How does a small protein grip a surface where greasy side chains sit among charged and polar ones? On our target, an AlpA family phage regulatory protein, tryptophan, valine and proline share the site with serine and arginine. A binder has to cover the nonpolar parts while compensating any polar group that it cuts off from water.

The target sequence was: MTHFNQRHSPPYKKADNIPIALQVTTPAPQELPPKFQELIDAAQASPNRSLLKLPETAKRSAMGESTIWRDVSRMTFVPPIRISIRSVAWIEAEVDALLAAKALISRTGAKVNLADFVTALIAA

The starting binder was this nanobody: QVQLVESGGGLVQAGGSLRLSCAASGSIANAILMGWYRQAPGKQRELVAAINFRGSITYADSVKGRFTLSRDNAKNTVYLQMNSLKPEDTAVYYCNVQDDRLYWGQGTQVTVSS

Predicted structure:
């Protein structure tokens, strides 16, 4: 089985509990390989809830600030959380999990859709 | 919490225009991210256009200059104006809003005939 299903997209709940988009137009997400799921589980269980502002997130990831926002839009970088009506921040554990996933893909050649990883990481 | 309903899709000849609308059941004024994604048969879902918390808009390279993203916070609605449509734009278009979680619409079909 390929690691990408032709119908693969991250379906999300909407309209209470009726996953119409999940059934008609959006394929079910692929299962992630065990090592990627381990990264997600560790990040979600982490007691470290430190938050990073955009400049710190950029420095930590070795990415430009505009590149982070572009990749958030493409779902290839973790989105921030809102910390007030006027400000957002990134969860450090989620950024670190994403960076670990990128490293794992690069070093092993794993065929993992990064958007699927990000979607699963933030689904808690 | 937030329900998203897309509309405005349909069949159009190449070179034509369509305007997609995404009506949200709750406020989108402070959404971290909102926009449009599309999926053609046999392809992965891809970004079309999205606007972030600070008002900066990202477009896919393939649609720059042809598509315009906008929003009307009073109506809790996000729009995608699609001009100079090409057969390659044929896809199901999905509205997405990121706030407390990721919300997806049901999708609306856009078909561009040559």
């Amino acid at each position: 089985m390929t690691h990408f299903n032709q119908r693969h997209s991250p379906p999300y709940k909407k309209a209470d509990n009726i996953p119409i988009a999940l059934q008609v137009t959006t394929p079910a997400p692929q299962e992630l390989p065990p090592k990627f799921q381990e990264l997600i589980d560790a990040a979600q269980a982490s007691p470290n809830r430190s938050l990073l502002k955009l400049p710190e997130t950029a420095k930590r990831s070795a990415m430009g600030e505009s590149t982070i926002w572009r990749d958030v839009s493409r779902m290839t970088f973790v989105p921030p959380i809102r910390i007030s009506i006027r400000s957002v921040a990134w969860i450090e554990a989620e950024v670190d999990a994403l960076l670990a996933a990128k490293a794992l893909i690069s070093r092993t050649g794993a065929k993992v859709n990064l958007a699927d990883f990000v979607t699963a990481l933030i689904a808690a | 919490q937030v329900q998203l309903v897309e509309s405005g899709g349909g069949l159009v000849q190449a070179g034509g225009s369509l305007r997609l609308s995404c009506a949200a059941s709750g406020s989108i004024a402070n959404a971290i991210l909102m926009g449009w994604y599309r999926q053609a048969p046999g392809k992965q879902r891809e970004l079309v256009a999205a606007i972030n918390f600070r008002g900066s808009i990202t477009y896919a390279d393939s649609v720059k200059g042809r598509f315009t993203l906008s929003r009307d916070n009073a109506k809790n609605t996000v729009y995608l104006q699609m001009n100079s449509l090409k057969p390659e734009d044929t896809a199901v278009y999905y509205c997405n809003v990121q706030d407390d979680r990721l919300y997806w619409g049901q999708g609306t079909q856009v078909t561009v005939s040559s």

Every structure and every effect on binding described here came from computational prediction, not from measurement. Residues are numbered sequentially along each chain, without an antibody numbering scheme.

At the start, the binder's CDR1 and CDR2 loops lay against the target helix bearing W69, V72 and S73, and against the strands bearing R82 and V88. CDR3 reached the target's M75, P79 and R82, and framework residues also contributed. Each variant was built on the current lead, meaning the best design up to that point.

## Variant 1

The first variant was I32L+L33A+N52K+L102G. In the binder, I32 had rested on the target's W69, P80 and I81, L33 on V72 and S73, N52 on W69, and L102 on M75. The combination ranked far lower than the starting design. No reliable complex emerged. Trimming two leucines may have removed useful nonpolar surface, but no single change could be blamed.

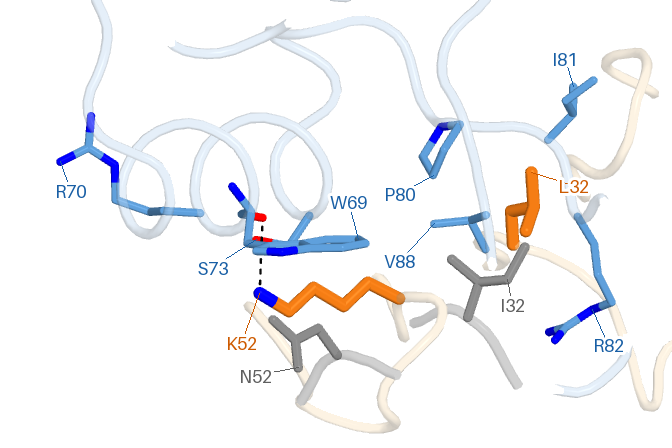
I32L and N52K near target W69, P80 and I81, with old side chains in gray, new ones in orange and target residues in blue. These views use one predicted model apiece and draw its polar contacts as dashes; the text counts only contacts that most of the models share.

## Variant 2

I32F+L33D+F53I revisited the same CDR1 pair and added the binder's F53, which had lain against target W69, R86 and V88. This was predicted to be severely damaging. The binder could not be placed with confidence; one possible cost was burying an aspartate beside target V72.

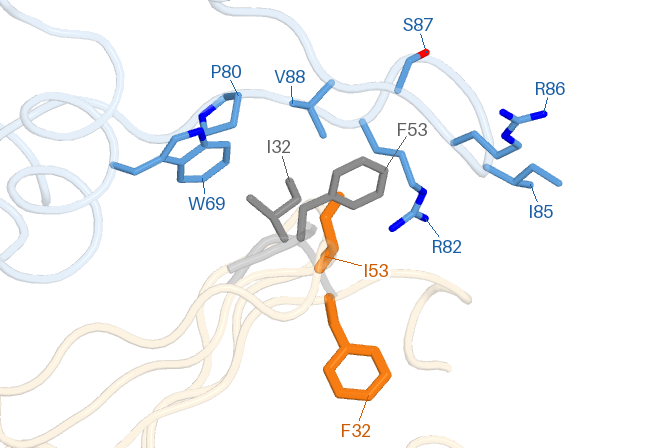
F53I and I32F, laid onto the earlier design's pose, near target W69, P80 and V88.

## Variant 3

N30L changed a CDR1 residue that made a backbone hydrogen bond to target R82. It ranked about level with the starting design and was not kept. The bond survived, as one would expect when the side chain is not involved. In a shifted pose, binder L102 reached target I122 while binder Q98 left P79.

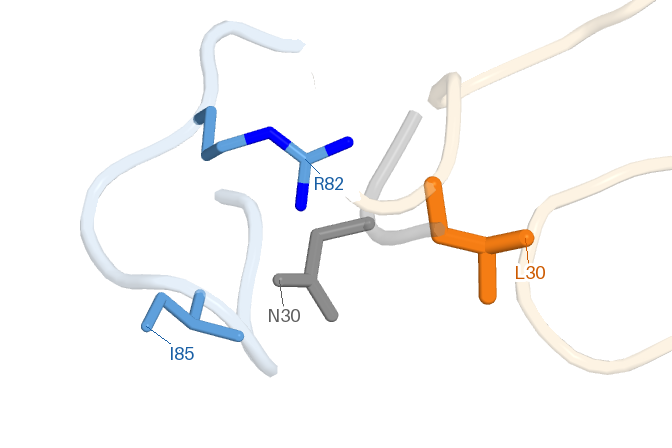
N30L beside target R82 and I85.

## Variant 4

Next came N30E+F53D+D99Y. Binder N30 and D99 had both held target R82, by a backbone hydrogen bond and a salt bridge respectively, while F53 covered W69, R86 and V88. The variant ranked lower.

E30 kept the backbone bond and D53 formed its own salt bridge to R82, but Y99 found no steady partner. The charge pairing had effectively moved, apparently at the price of the nonpolar cover at position 53.

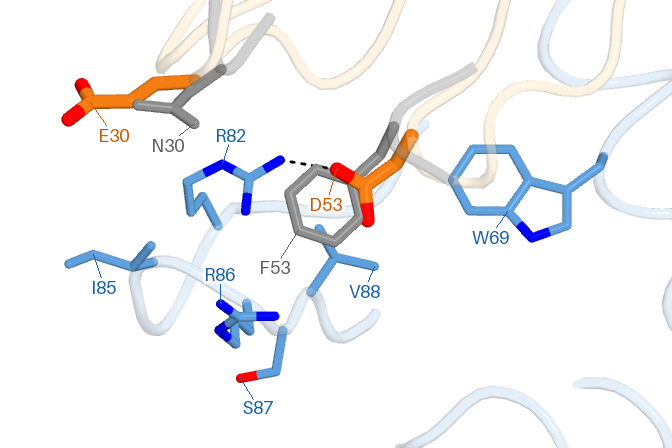
F53D and N30E near target W69, R82, R86 and V88.

## Variant 5

Q98L altered a single CDR3 residue, a glutamine lying against target P79. The change was predicted to be advantageous, and this variant became the current lead. Leucine sat on the same proline, although binder L102 and W104 loosened from target M75. A proline ring presents mostly hydrocarbon, so leucine probably suited it better than a polar amide did.

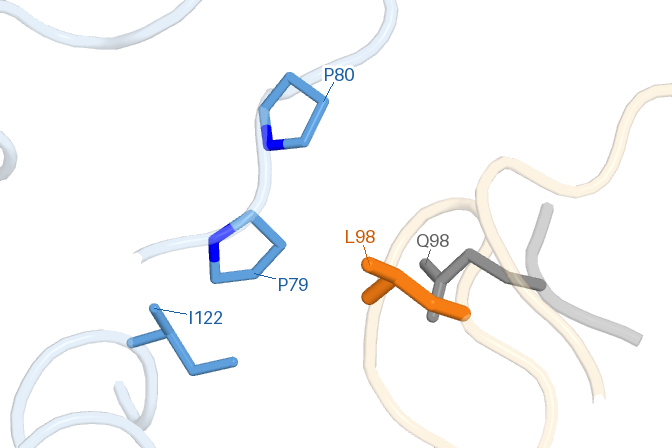
Q98L with target P79, P80 and I122.

## Variant 6

L33R put arginine in place of the CDR1 leucine that touched target V72 and S73. It ranked far below the current lead. There was no trustworthy pose to inspect, but with these neighbouring residues, a long charged side chain may have lacked room or suitable partners.

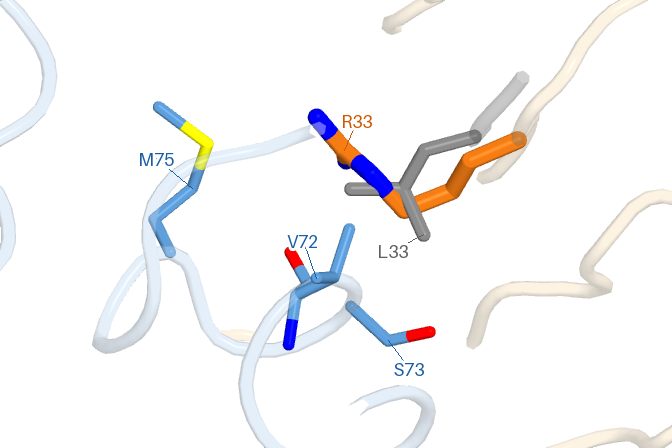
L33R near target V72, S73 and M75.

## Variant 7

In L33Y+Y59L+L102T, the leucine on target V72 and S73 changed along with two peripheral binder residues: Y59 had only grazed target R74, and L102 had grazed M75 and I122. The prediction was again one of heavy damage. No dependable interface formed. Position 33 was the natural suspect, given its closer contacts, though it was not tested separately here.

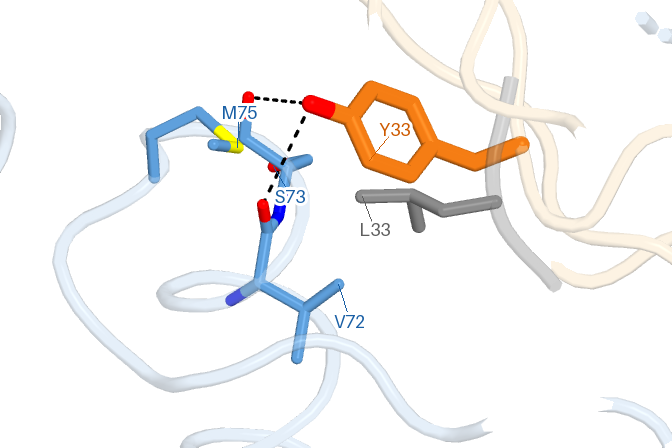
L33Y near target V72, S73 and M75.

## Variant 8

I32L+F53S+T58S+L102A spanned all three binder loops. I32 had contacted target W69 and P80 through R82, F53 had covered W69 and V88, T58 had met R70 and S73, and L102 was marginal. This variant ranked much lower. Its placement was uncertain, perhaps because shortening three side chains and reshaping another left too little matching surface.

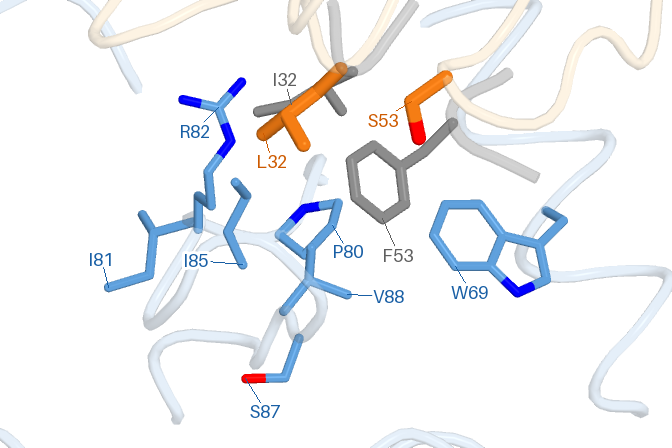
I32L and F53S near target W69, P80, I81 and V88.

## Variant 9

N30D+L33I+A50G changed the binder residue whose backbone bonded to target R82, the leucine on V72 and S73, and a CDR2 alanine that brushed S73. Together they were predicted to be strongly damaging.

D30 preserved the backbone bond, but I33 touched only V72, and G50 had no stable contact. Binder I32 lost target W69 and R82, and T58 lost S73, although framework Y94 gained target P27. Isoleucine's branching near the backbone or glycine's flexibility may have unsettled the fit along the helix.

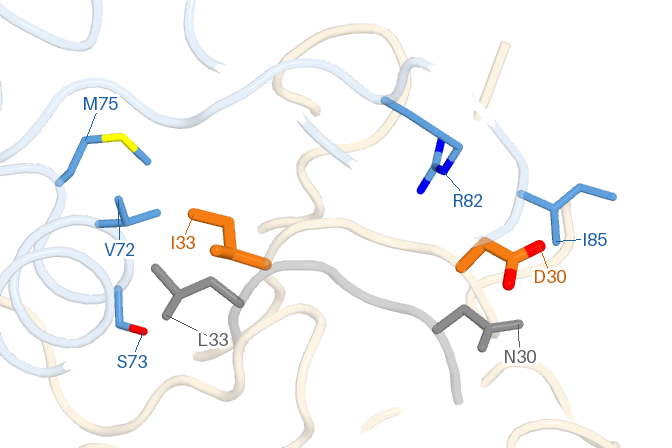
L33I and N30D with target V72, S73 and R82.

## Variant 10

F53Y+R54I+T58D+L102R mainly concerned CDR2. Binder F53 had sat on target W69 and V88, and T58 on R70 and S73. Binder R54 had skimmed the target's L54 and W69, and L102 its M75 and I122. The set was predicted to be tolerated, without gain, so the current lead stayed.

Y53 kept the packing, and I54 remained marginal. D58 hydrogen-bonded to target S73 and formed a salt bridge with R74, while R102 lay on M75. The new polar bonds may only have repaid the cost of shedding water.

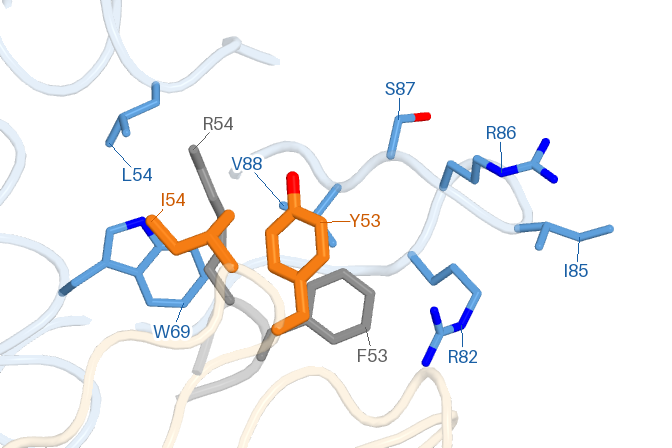
F53Y and R54I near target L54, W69 and V88.

## Variant 11

R54D reversed the charge of the binder residue that skimmed target L54 and W69. The ranking hardly moved, and the change was not adopted. D54 packed against and hydrogen-bonded to W69, and binder N52 gained hydrogen bonds to target S73 and the W69 backbone. However, binder I32 lost W69 and R82, and L33 lost V72, so gains in CDR2 plausibly cancelled losses in CDR1.

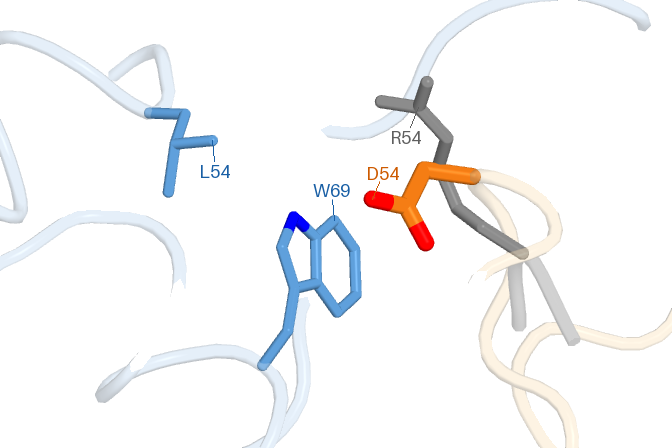
R54D beside target L54 and W69.

## Variant 12

L33R+N52V+F53M+T58N reworked the binder face that met the helix. L33 had touched target V72 and S73, N52 had touched W69, F53 had covered W69 and V88, and T58 had met R70 and S73. The variant ranked higher and became the current lead.

R33 now hydrogen-bonded to the backbone of target V72 and S73 and lay against S73 and M75. V52 spread over W69, V72 and S73, M53 retained W69 and V88, and N58 moved to R74.

Recall that L33R alone had been predicted to be very damaging. Perhaps valine took over the nonpolar covering of the helix, leaving arginine free to reach backbone carbonyls. The accompanying changes evidently mattered, but their separate shares were unknown.

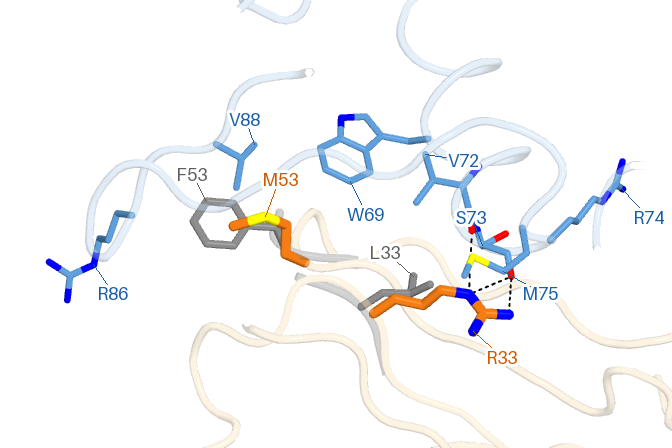
L33R and F53M with target W69, V72, S73, M75 and V88.

## Variant 13

Then came R54D+D100Y+L102M. In the current lead, binder R54 rested on target W69, D100 had no steady partner, and L102 touched M75 and I122. This combination was predicted to be advantageous, and all three changes were carried forward.

D54 stayed on W69, Y100 settled against target R82, and M102 made only glancing contact. Binder I32 also regained R82. A tyrosine ring can lie along an arginine side chain, which made Y100 an appealing explanation, though no variant isolated it.

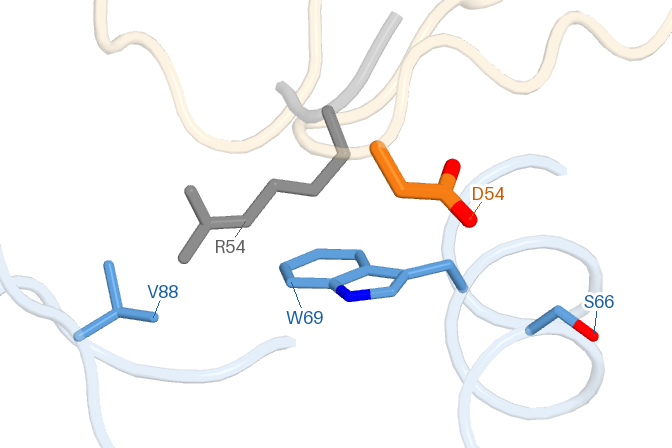
R54D near target S66, W69 and V88.

## Variant 14

A50L enlarged the binder alanine that lightly touched target S73. It ranked below the current lead. The pose shifted, yet leucine still only brushed S73, so the contacts did not explain the drop. Crowding within the binder was one possibility.

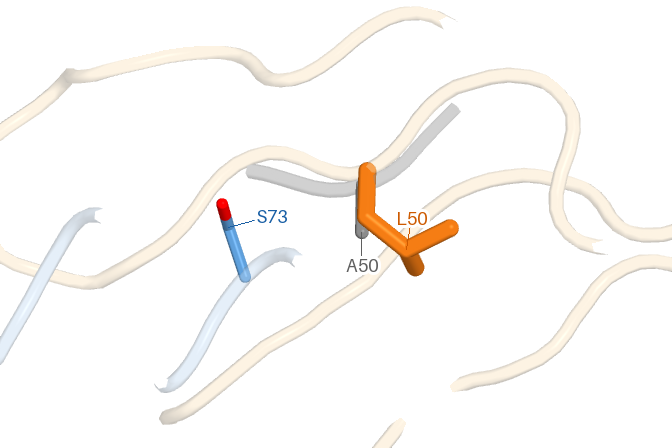
A50L beside target S73.

## Variant 15

V52A+M53Y+D99S+Y100L involved two patches. Binder V52 had covered target W69, V72 and S73, and M53 had covered W69 and V88; D99 and Y100 had both lain against R82, with D99 forming a salt bridge. The result ranked far lower.

A52 no longer reached V72, S99 had no stable contact, and L100 scarcely met R82. Y53 kept its packing and added a hydrogen bond to the backbone of target R86. That bond probably could not offset the thinner contact with the helix and R82.

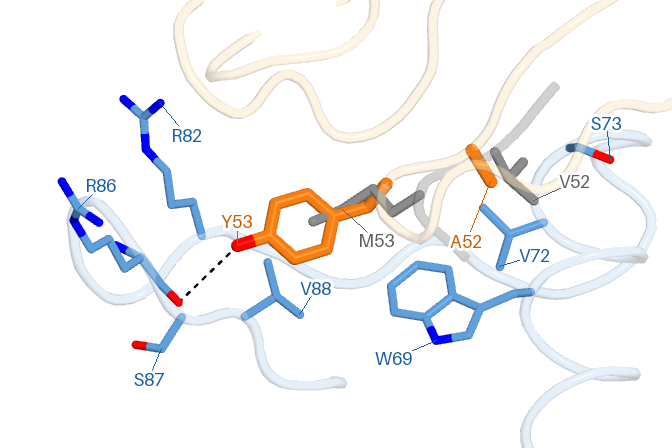
M53Y and V52A with target W69, V72, R86 and V88.

## Variant 16

I32L+R33Y+V52G changed the binder isoleucine on target P80, I81, R82 and V88, the arginine bonded to the V72 and S73 backbone, and the valine over W69, V72 and S73. It was predicted to be highly damaging. No convincing pose remained. Tyrosine could hardly have reproduced arginine's bonding, and glycine offered no side chain, so the hold on the helix may have failed.

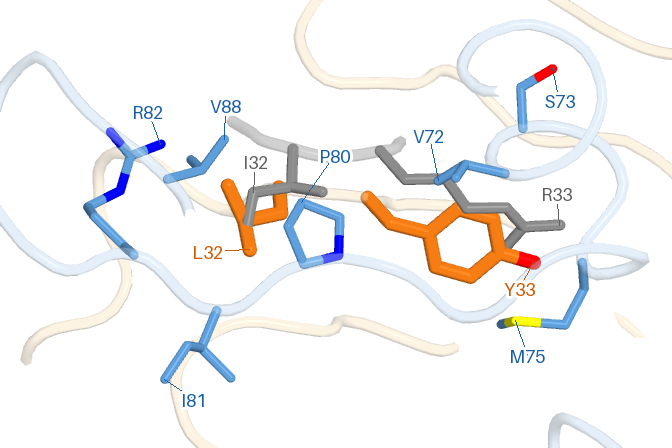
I32L and R33Y near target V72, S73, P80 and R82.

## What the predictions favored

The best design overall was variant 13, which ranked far higher than the start and carried L33R+N52V+F53M+R54D+T58N+Q98L+D100Y+L102M. Its interface was modelled with confidence.

Its sequence was: QVQLVESGGGLVQAGGSLRLSCAASGSIANAIRMGWYRQAPGKQRELVAAIVMDGSINYADSVKGRFTLSRDNAKNTVYLQMNSLKPEDTAVYYCNVLDYRMYWGQGTQVTVSS

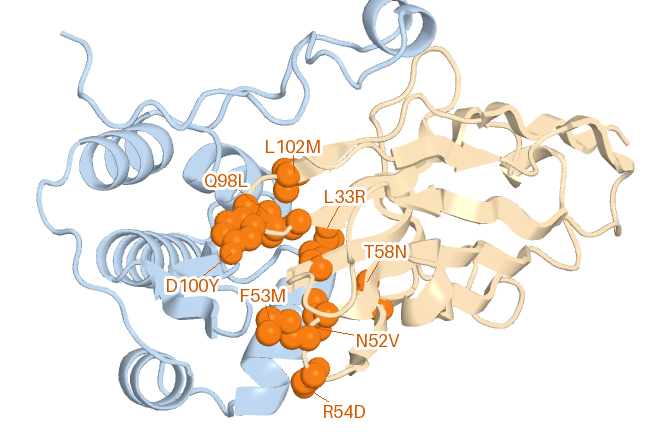
The whole final complex, with the target in pale blue, the binder in pale orange and side chains that differ from the start as orange spheres.

So what did this target want from a binder? Along its helix, the predictions favored a group of binder residues acting together: arginine at 33 bonding to the V72 and S73 backbone, a compact nonpolar valine at 52, a larger nonpolar side chain at 53 over W69 and V88, and a polar residue at 58 beside R74.

Around target P79 to R82, they favored leucine at binder position 98 on the proline, the only gain traced to a single change. The best design also kept isoleucine at 32 and flanked R82 with an aspartate at 99 and an aromatic ring at 100. Binder position 30 contributed through its backbone and tolerated leucine, while 54 accepted either charge.

The predictions argued against enlarging binder A50 to leucine, and against installing R33 without its accompanying changes. Variants that replaced I32, removed D99 or put a small polar residue at 53 all ranked lower too, although each carried other changes. Extra hydrogen bonds did not reliably raise the ranking; the favored design combined its polar contacts with nonpolar cover of the target's W69, V72 and P79.